Mutating a minibinder against a Panacea domain protein

The target is an antitoxin SocA-like Panacea domain-containing protein from Alphaproteobacteria.

Target sequence: MTPRQELVLAALSAGQSNSELSPVQAQKLFFLIDKNVALALGGQQFNFEPYDYGPFDSAVYSDLDWLSVPQEGSVEIVRSGRYRTYRLTQRGLQLGQQRLDQLDPETRSYFGRAKDWVKSLSFQDLVRSIYQAYPETRANSIFRG

Starting minibinder: SYDRGEQELFALELQLLPEASKLPDPEAIRRAQRRIFRGFERALAEYRRRKARGDGSEEELAREAMALFRRLVEEAARRDAQ

Predicted structure:
Amino acid sequence: MTPRQELVLAALSAGQSNSELSPVQAQKLFFLIDKNVALALGGQQFNFEPYDYGPFDSAVYSDLDWLSVPQEGSVEIVRSGRYRTYRLTQRGLQLGQQRLDQLDPETRSYFGRAKDWVKSLSFQDLVRSIYQAYPETRANSIFRG
Amino acid sequence: SYDRGEQELFALELQLLPEASKLPDPEAIRRAQRRIFRGFERALAEYRRRKARGDGSEEELAREAMALFRRLVEEAARRDAQ
């Protein structure tokens, strides 16, 4: 498990909400972490670029997929038709909380606040809010709302 | 999960943070980010306290919390400049 993958578990374990994230919620969560607390983490963790619905890095999915393999056993991918969600197993929750406790208090608080926020919004409101705050992320957008 | 007022307050924080990232050196960025994070936490706590007391509508309390947040950030920035 890489240091970045430990931070992925930490972010999913954070805040008051459950660990379940849609793909767009995961992308936006890690985008916000990179934009706003990278200095506290020793640098940017991903390399987001503008895509169909805003900032995107496929490495977010690669990390979540790797964390879901049986040997890691930290993430569960739940599929429903063509939709998927990611959530922590009990092992993933324990490891995520352990890593979260090692962050300074303000960074730990931001992980929780950003996660709870991305989970609180509809798909449309989330994408709109990111475009409003980071207009450059619209460059390749197909979003019509 | 966040209510509408909390969502709006977070969105305001999100609009303020890019300005902090434009400062010329990492320590200036860090200080500005900390002012914003601390102002947000105080404004959110006040919003939640007043909502729990029934002090007004969600819309009124959210507007007042956003005004408080901006004021706290500006006041802290003035103190740091002294």

The structures and binding effects described here may be plausible, but they were all computed rather than measured.

The first step was Pro26Lys, in the binder's second helix, where proline only grazed the target's Leu39. Predicted affinity was essentially unchanged, and the mutation was dropped. Lysine lay more fully against Leu39, apparently to little benefit.

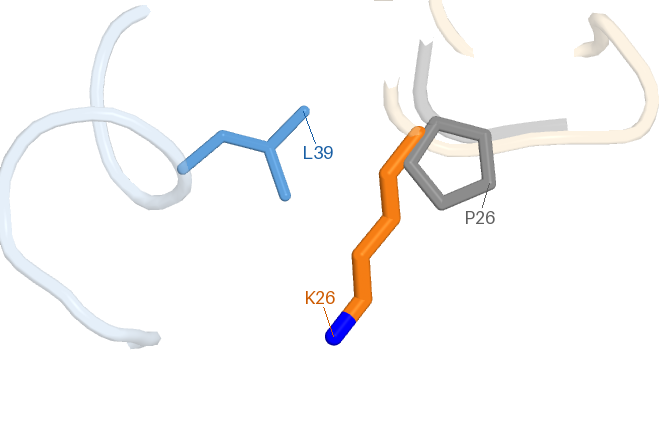
Pro26Lys beside the target's Leu39, with the old side chain gray, the new one orange and target residues blue. Throughout, dashed lines are the polar contacts of just the one model drawn; the text counts only contacts that most of the models share.

Next came Gln7Tyr, in the first helix. The glutamine touched the target's Trp117, Ser120 and Leu121, hydrogen bonded to Ser120, and used its backbone to bond to Trp117. The variant was a far poorer predicted binder. Tyrosine still met Trp117 and Leu121, but the hydrogen bonds were gone, suggesting that the ring was too bulky for this close approach.

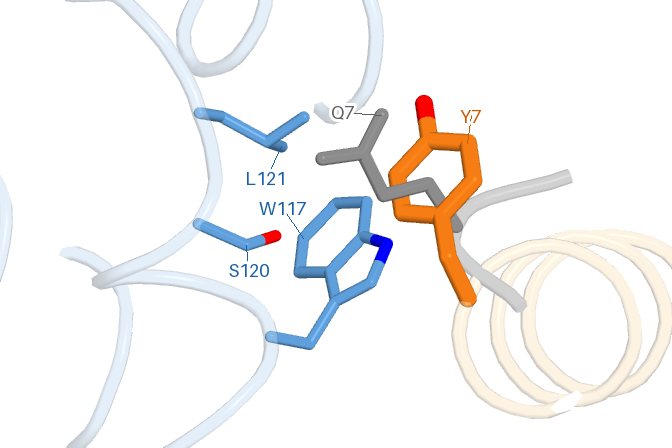
Gln7Tyr with the target's Trp117, Ser120 and Leu121.

Ser1Met replaced the binder's first residue, which brushed the target's Ser120. It was predicted to be harmless but no help, and was not kept. Methionine rested on Ser120, though a contact from a presumably mobile chain end may be worth little.

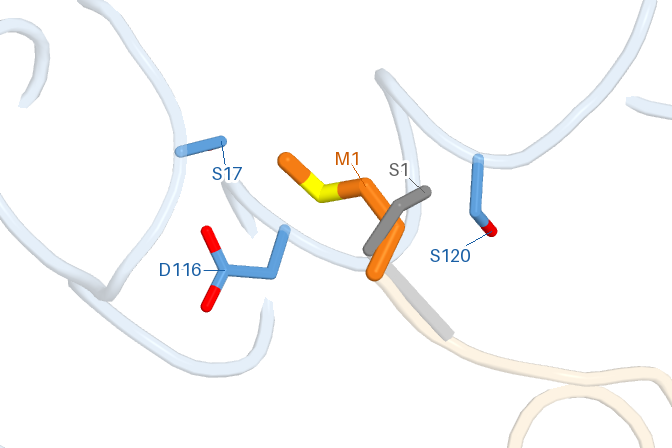
Ser1Met near the target's Asp116 and Ser120.

Phe10Tyr added a hydroxyl to a first-helix ring nestled among the target's Tyr110, Arg113, Ala114 and Trp117. Predicted affinity decreased sharply. Tyrosine hydrogen bonded to Tyr110, but the binder's Gln7 lost its bond to Trp117 and part of its hold on Ser120. Accommodating the hydroxyl probably shifted the helix, at a cost that new contacts further along could not repay.

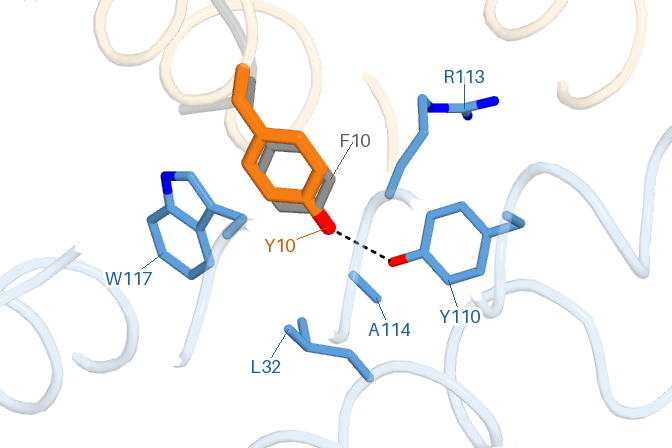
Phe10Tyr among the target's Leu32, Tyr110, Arg113, Ala114 and Trp117.

Gln33Glu+Arg38Pro changed the second helix, where Gln33 hydrogen bonded to the backbone of the target's Asn36 and Arg38 formed a salt bridge with its Glu106. The pair scored far below the starting design, and the complex could not be modelled reliably. Either mutation could be responsible: glutamate cannot donate a hydrogen bond as glutamine does, while proline removes the positive charge and tends to break helices.

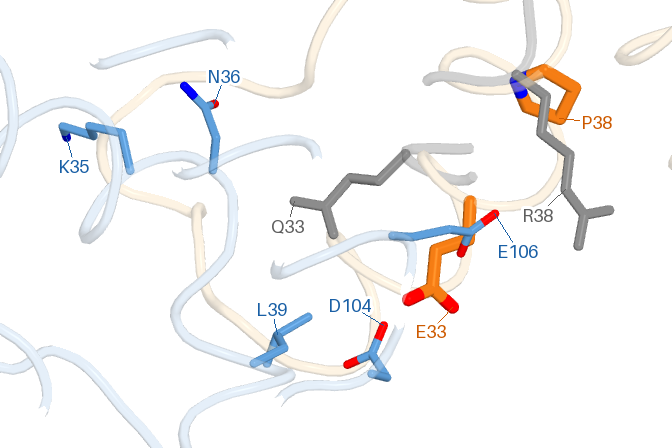
Gln33Glu+Arg38Pro laid onto the earlier design's pose, near the target's Asn36 and Glu106.

Tyr2Phe removed the hydroxyl from a residue in the binder's opening loop that leaned on the target's Asp116 and Trp117. This was predicted to boost binding, and the variant became the best design so far. Phenylalanine kept those contacts and reached the target's Arg113, while the binder's Phe10 picked up the target's Leu32. A snugger fit in this particular design may explain the gain.

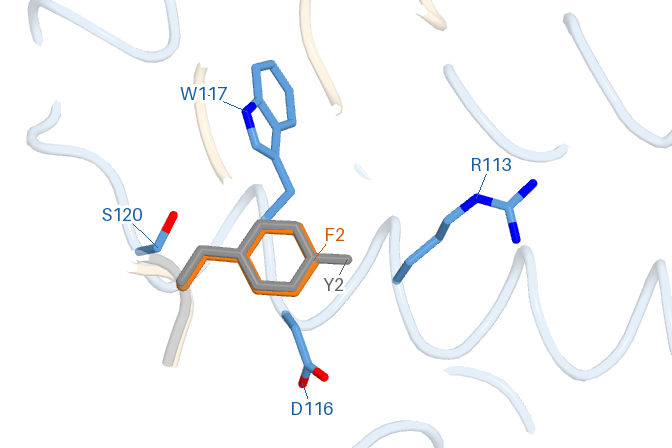
Tyr2Phe with the target's Arg113, Asp116 and Trp117.

Building on Phe2, the next step tried Glu13Arg+Gln33Phe. Glu13, in the first helix, made a salt bridge with the target's Arg113, and Gln33 bonded to the backbone of its Asn36. The combination was predicted to be very harmful, and no dependable binding arrangement emerged. Arginine might be repelled by Arg113, and phenylalanine's side chain cannot make the hydrogen bond, but the two effects could not be separated.

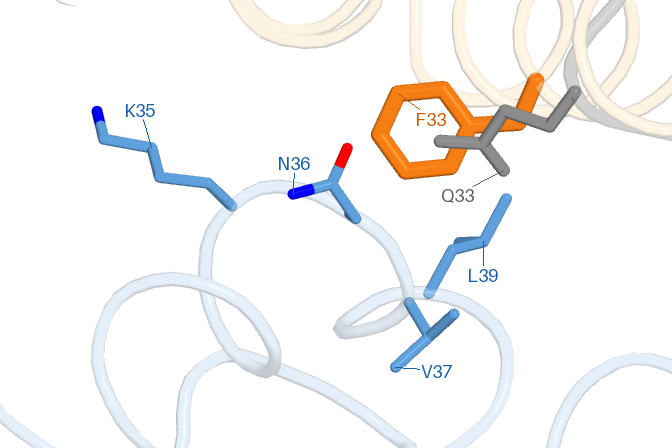
Gln33Phe near the target's Lys35, Asn36, Val37 and Leu39.

In Ser1Glu+Phe40Leu, the serine lightly touched the target's Ser120, and the second-helix phenylalanine lay against its Arg113. The result was a poorer predicted binder than the best design so far. Glutamate met the target's Lys119 and Ser120, and leucine still touched Arg113. An aromatic face may suit arginine better than leucine does, though the glutamate could also be at fault.

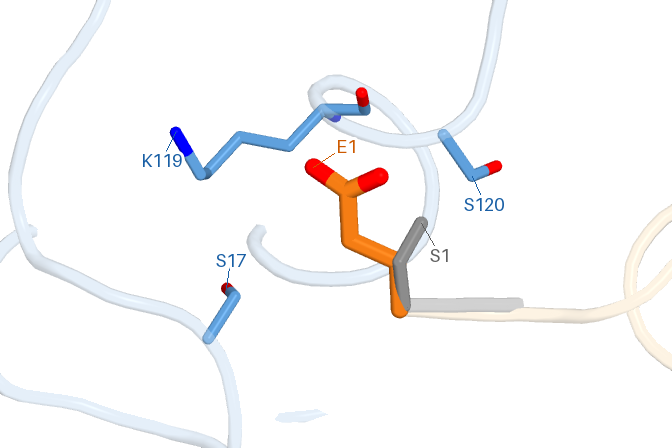
Ser1Glu with the target's Lys119 and Ser120.

Ser1Pro+Glu41Lys altered the same lightly engaged serine, along with a second-helix glutamate that hydrogen bonded to the target's Ser109 and paired with its Arg113. Predicted affinity decreased. Neither new residue held a lasting contact with the target. Reversing the charge beside Arg113 seems the likelier cause, although it was not tested alone.

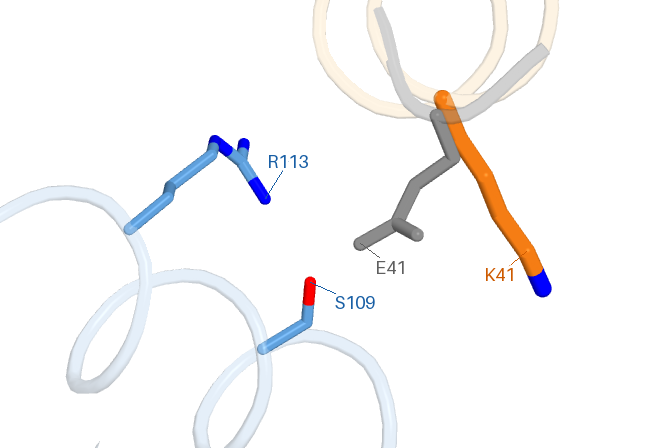
Glu41Lys near the target's Ser109 and Arg113.

Glu13Thr+Pro26Lys replaced the first-helix partner of the target's Arg113 and revisited the proline at the edge of its Leu39. This variant scored above the best design so far and took its place. Threonine made no persistent contact, while lysine lay along Leu39. The binder's Leu44 and Arg48 now approached Arg113, the latter bringing a like charge close. Pro26Lys alone had been neutral in the starting design, which points to Thr13 or the combination, but the contacts do not clearly explain the gain.

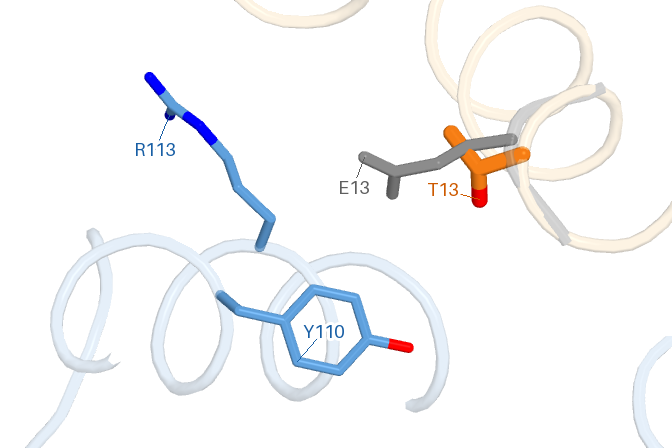
Glu13Thr near the target's Tyr110 and Arg113.

With Thr13 and Lys26 carried forward, Phe2Tyr restored the hydroxyl to the ring lying against the target's Arg113, Asp116 and Trp117. Predicted affinity held level, so phenylalanine stayed. Tyrosine touched Asp116 and Trp117 and hydrogen bonded to the backbone of Arg113. The earlier advantage of phenylalanine apparently depended on the surrounding sequence.

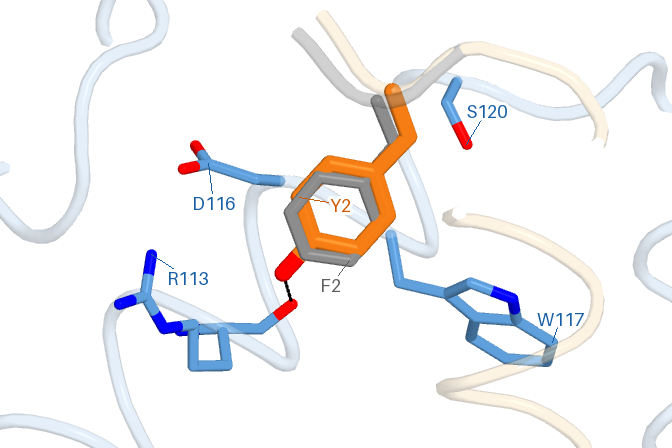
Phe2Tyr with the target's Arg113, Asp116 and Trp117.

Phe2Ile put a branched side chain in place of that same ring. It scored alongside the best design so far and was set aside. Isoleucine traded the target's Arg113 for Ser120 while keeping Asp116 and Trp117, so covering that patch seems not to require an aromatic residue.

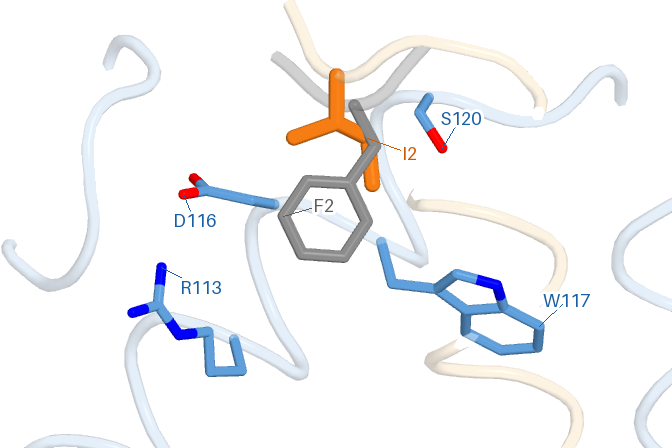
Phe2Ile with the target's Arg113, Asp116, Trp117 and Ser120.

Gln7Thr+Leu14Phe changed the first helix, where Gln7 hydrogen bonded to the target's Trp117 and Ser120, and Leu14 touched its Trp117 and Ala133. Together they were predicted to be neutral, and neither was kept. Threonine retained the backbone bond to Trp117, and the binder's first two residues took over bonding to Ser120. Phenylalanine additionally reached the target's Leu32 and Tyr134, but the binder's Pro18 lost Tyr134 and its Arg34 lost a salt bridge to the target's Glu106. Gains and losses may have cancelled.

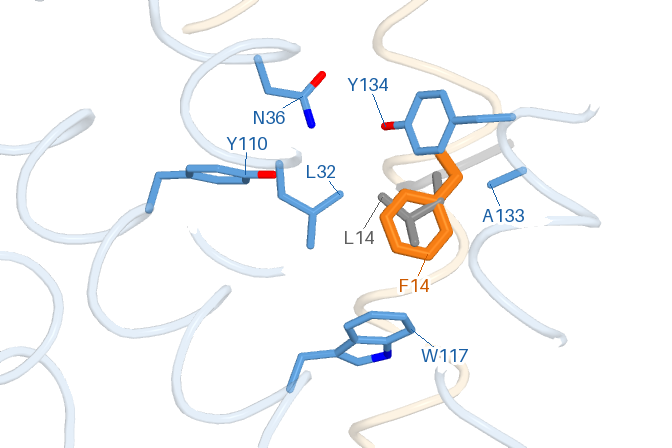
Leu14Phe among the target's Leu32, Trp117, Ala133 and Tyr134.

Ser1Arg+Leu44Tyr replaced a serine skimming the target's Asp116 and Ser120 and a second-helix leucine resting on its Arg113. Predicted binding hardly moved, and the pair was dropped. Arginine found no stable partner, while tyrosine took over the Arg113 contact. The binder's Arg48 no longer sat close to Arg113, suggesting that this proximity had cost little.

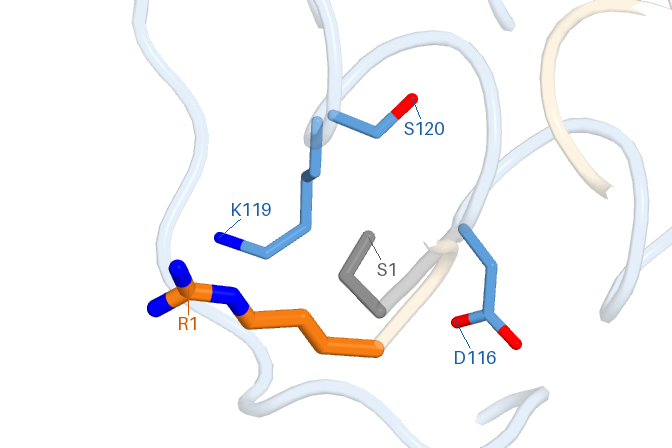
Ser1Arg near the target's Asp116, Lys119 and Ser120.

Ala81Ser changed a third-helix residue that made no regular contact with the target. It was predicted to be harmless, without any gain, and was not retained. Serine stayed clear of the target too, which probably explains the indifference.

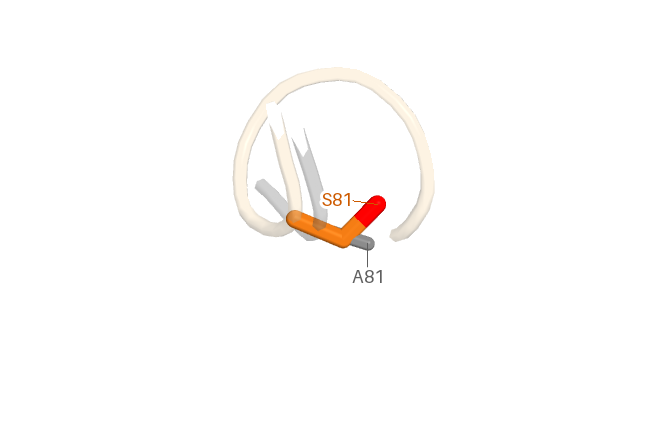
Ala81Ser, with no target residue close enough to draw.

Pro18Thr replaced a first-helix proline that sat against the target's Tyr134. The variant scored about the same as the best design so far, which stood. Threonine only brushed the target's Ala133 and Tyr134, but added contacts from the binder's Gln7, Leu14 and Phe37 may have compensated.

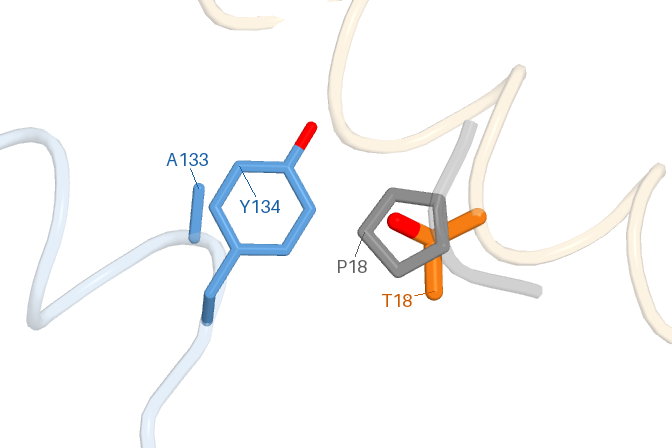
Pro18Thr beside the target's Ala133 and Tyr134.

The best design overall carried Tyr2Phe+Glu13Thr+Pro26Lys. It was a far better predicted binder than the starting design, with a confidently modelled interface.

Final minibinder: SFDRGEQELFALTLQLLPEASKLPDKEAIRRAQRRIFRGFERALAEYRRRKARGDGSEEELAREAMALFRRLVEEAARRDAQ

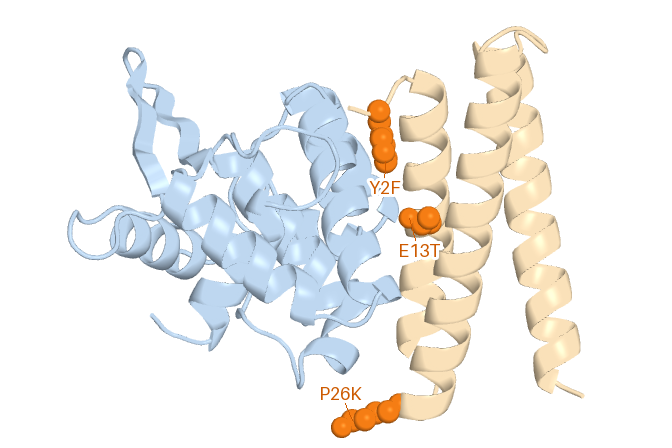
The whole final complex, with the target pale blue, the binder pale orange and side chains that differ from the start as orange spheres.

For this target, the predictions favor nonpolar coverage of the surface around its Tyr110 and Trp117. On the binder, that means phenylalanine rather than tyrosine at position 10, a hydrophobic residue at 14, and phenylalanine or another sizeable nonpolar side chain at 2. Position 7 suits glutamine, or threonine alongside Phe14, with the backbone bond to the target's Trp117 intact and no bulky ring. Position 13 did well with threonine alongside Lys26 and needed no salt bridge.

In the binder's second helix, the predictions favor keeping Gln33 for the backbone of the target's Asn36, Arg38 for its Glu106, Phe40 against its Arg113, and Glu41 for its Ser109 and Arg113, although these were only changed in pairs. The binder's Arg34, also facing Glu106, and Phe37, against the target's Val37 and Tyr110, contribute contacts but were never mutated. Proline in the middle of this helix and positive charges at binder positions 13 or 41 appear best avoided, while positions 1, 18 and 81 offered no predicted gain.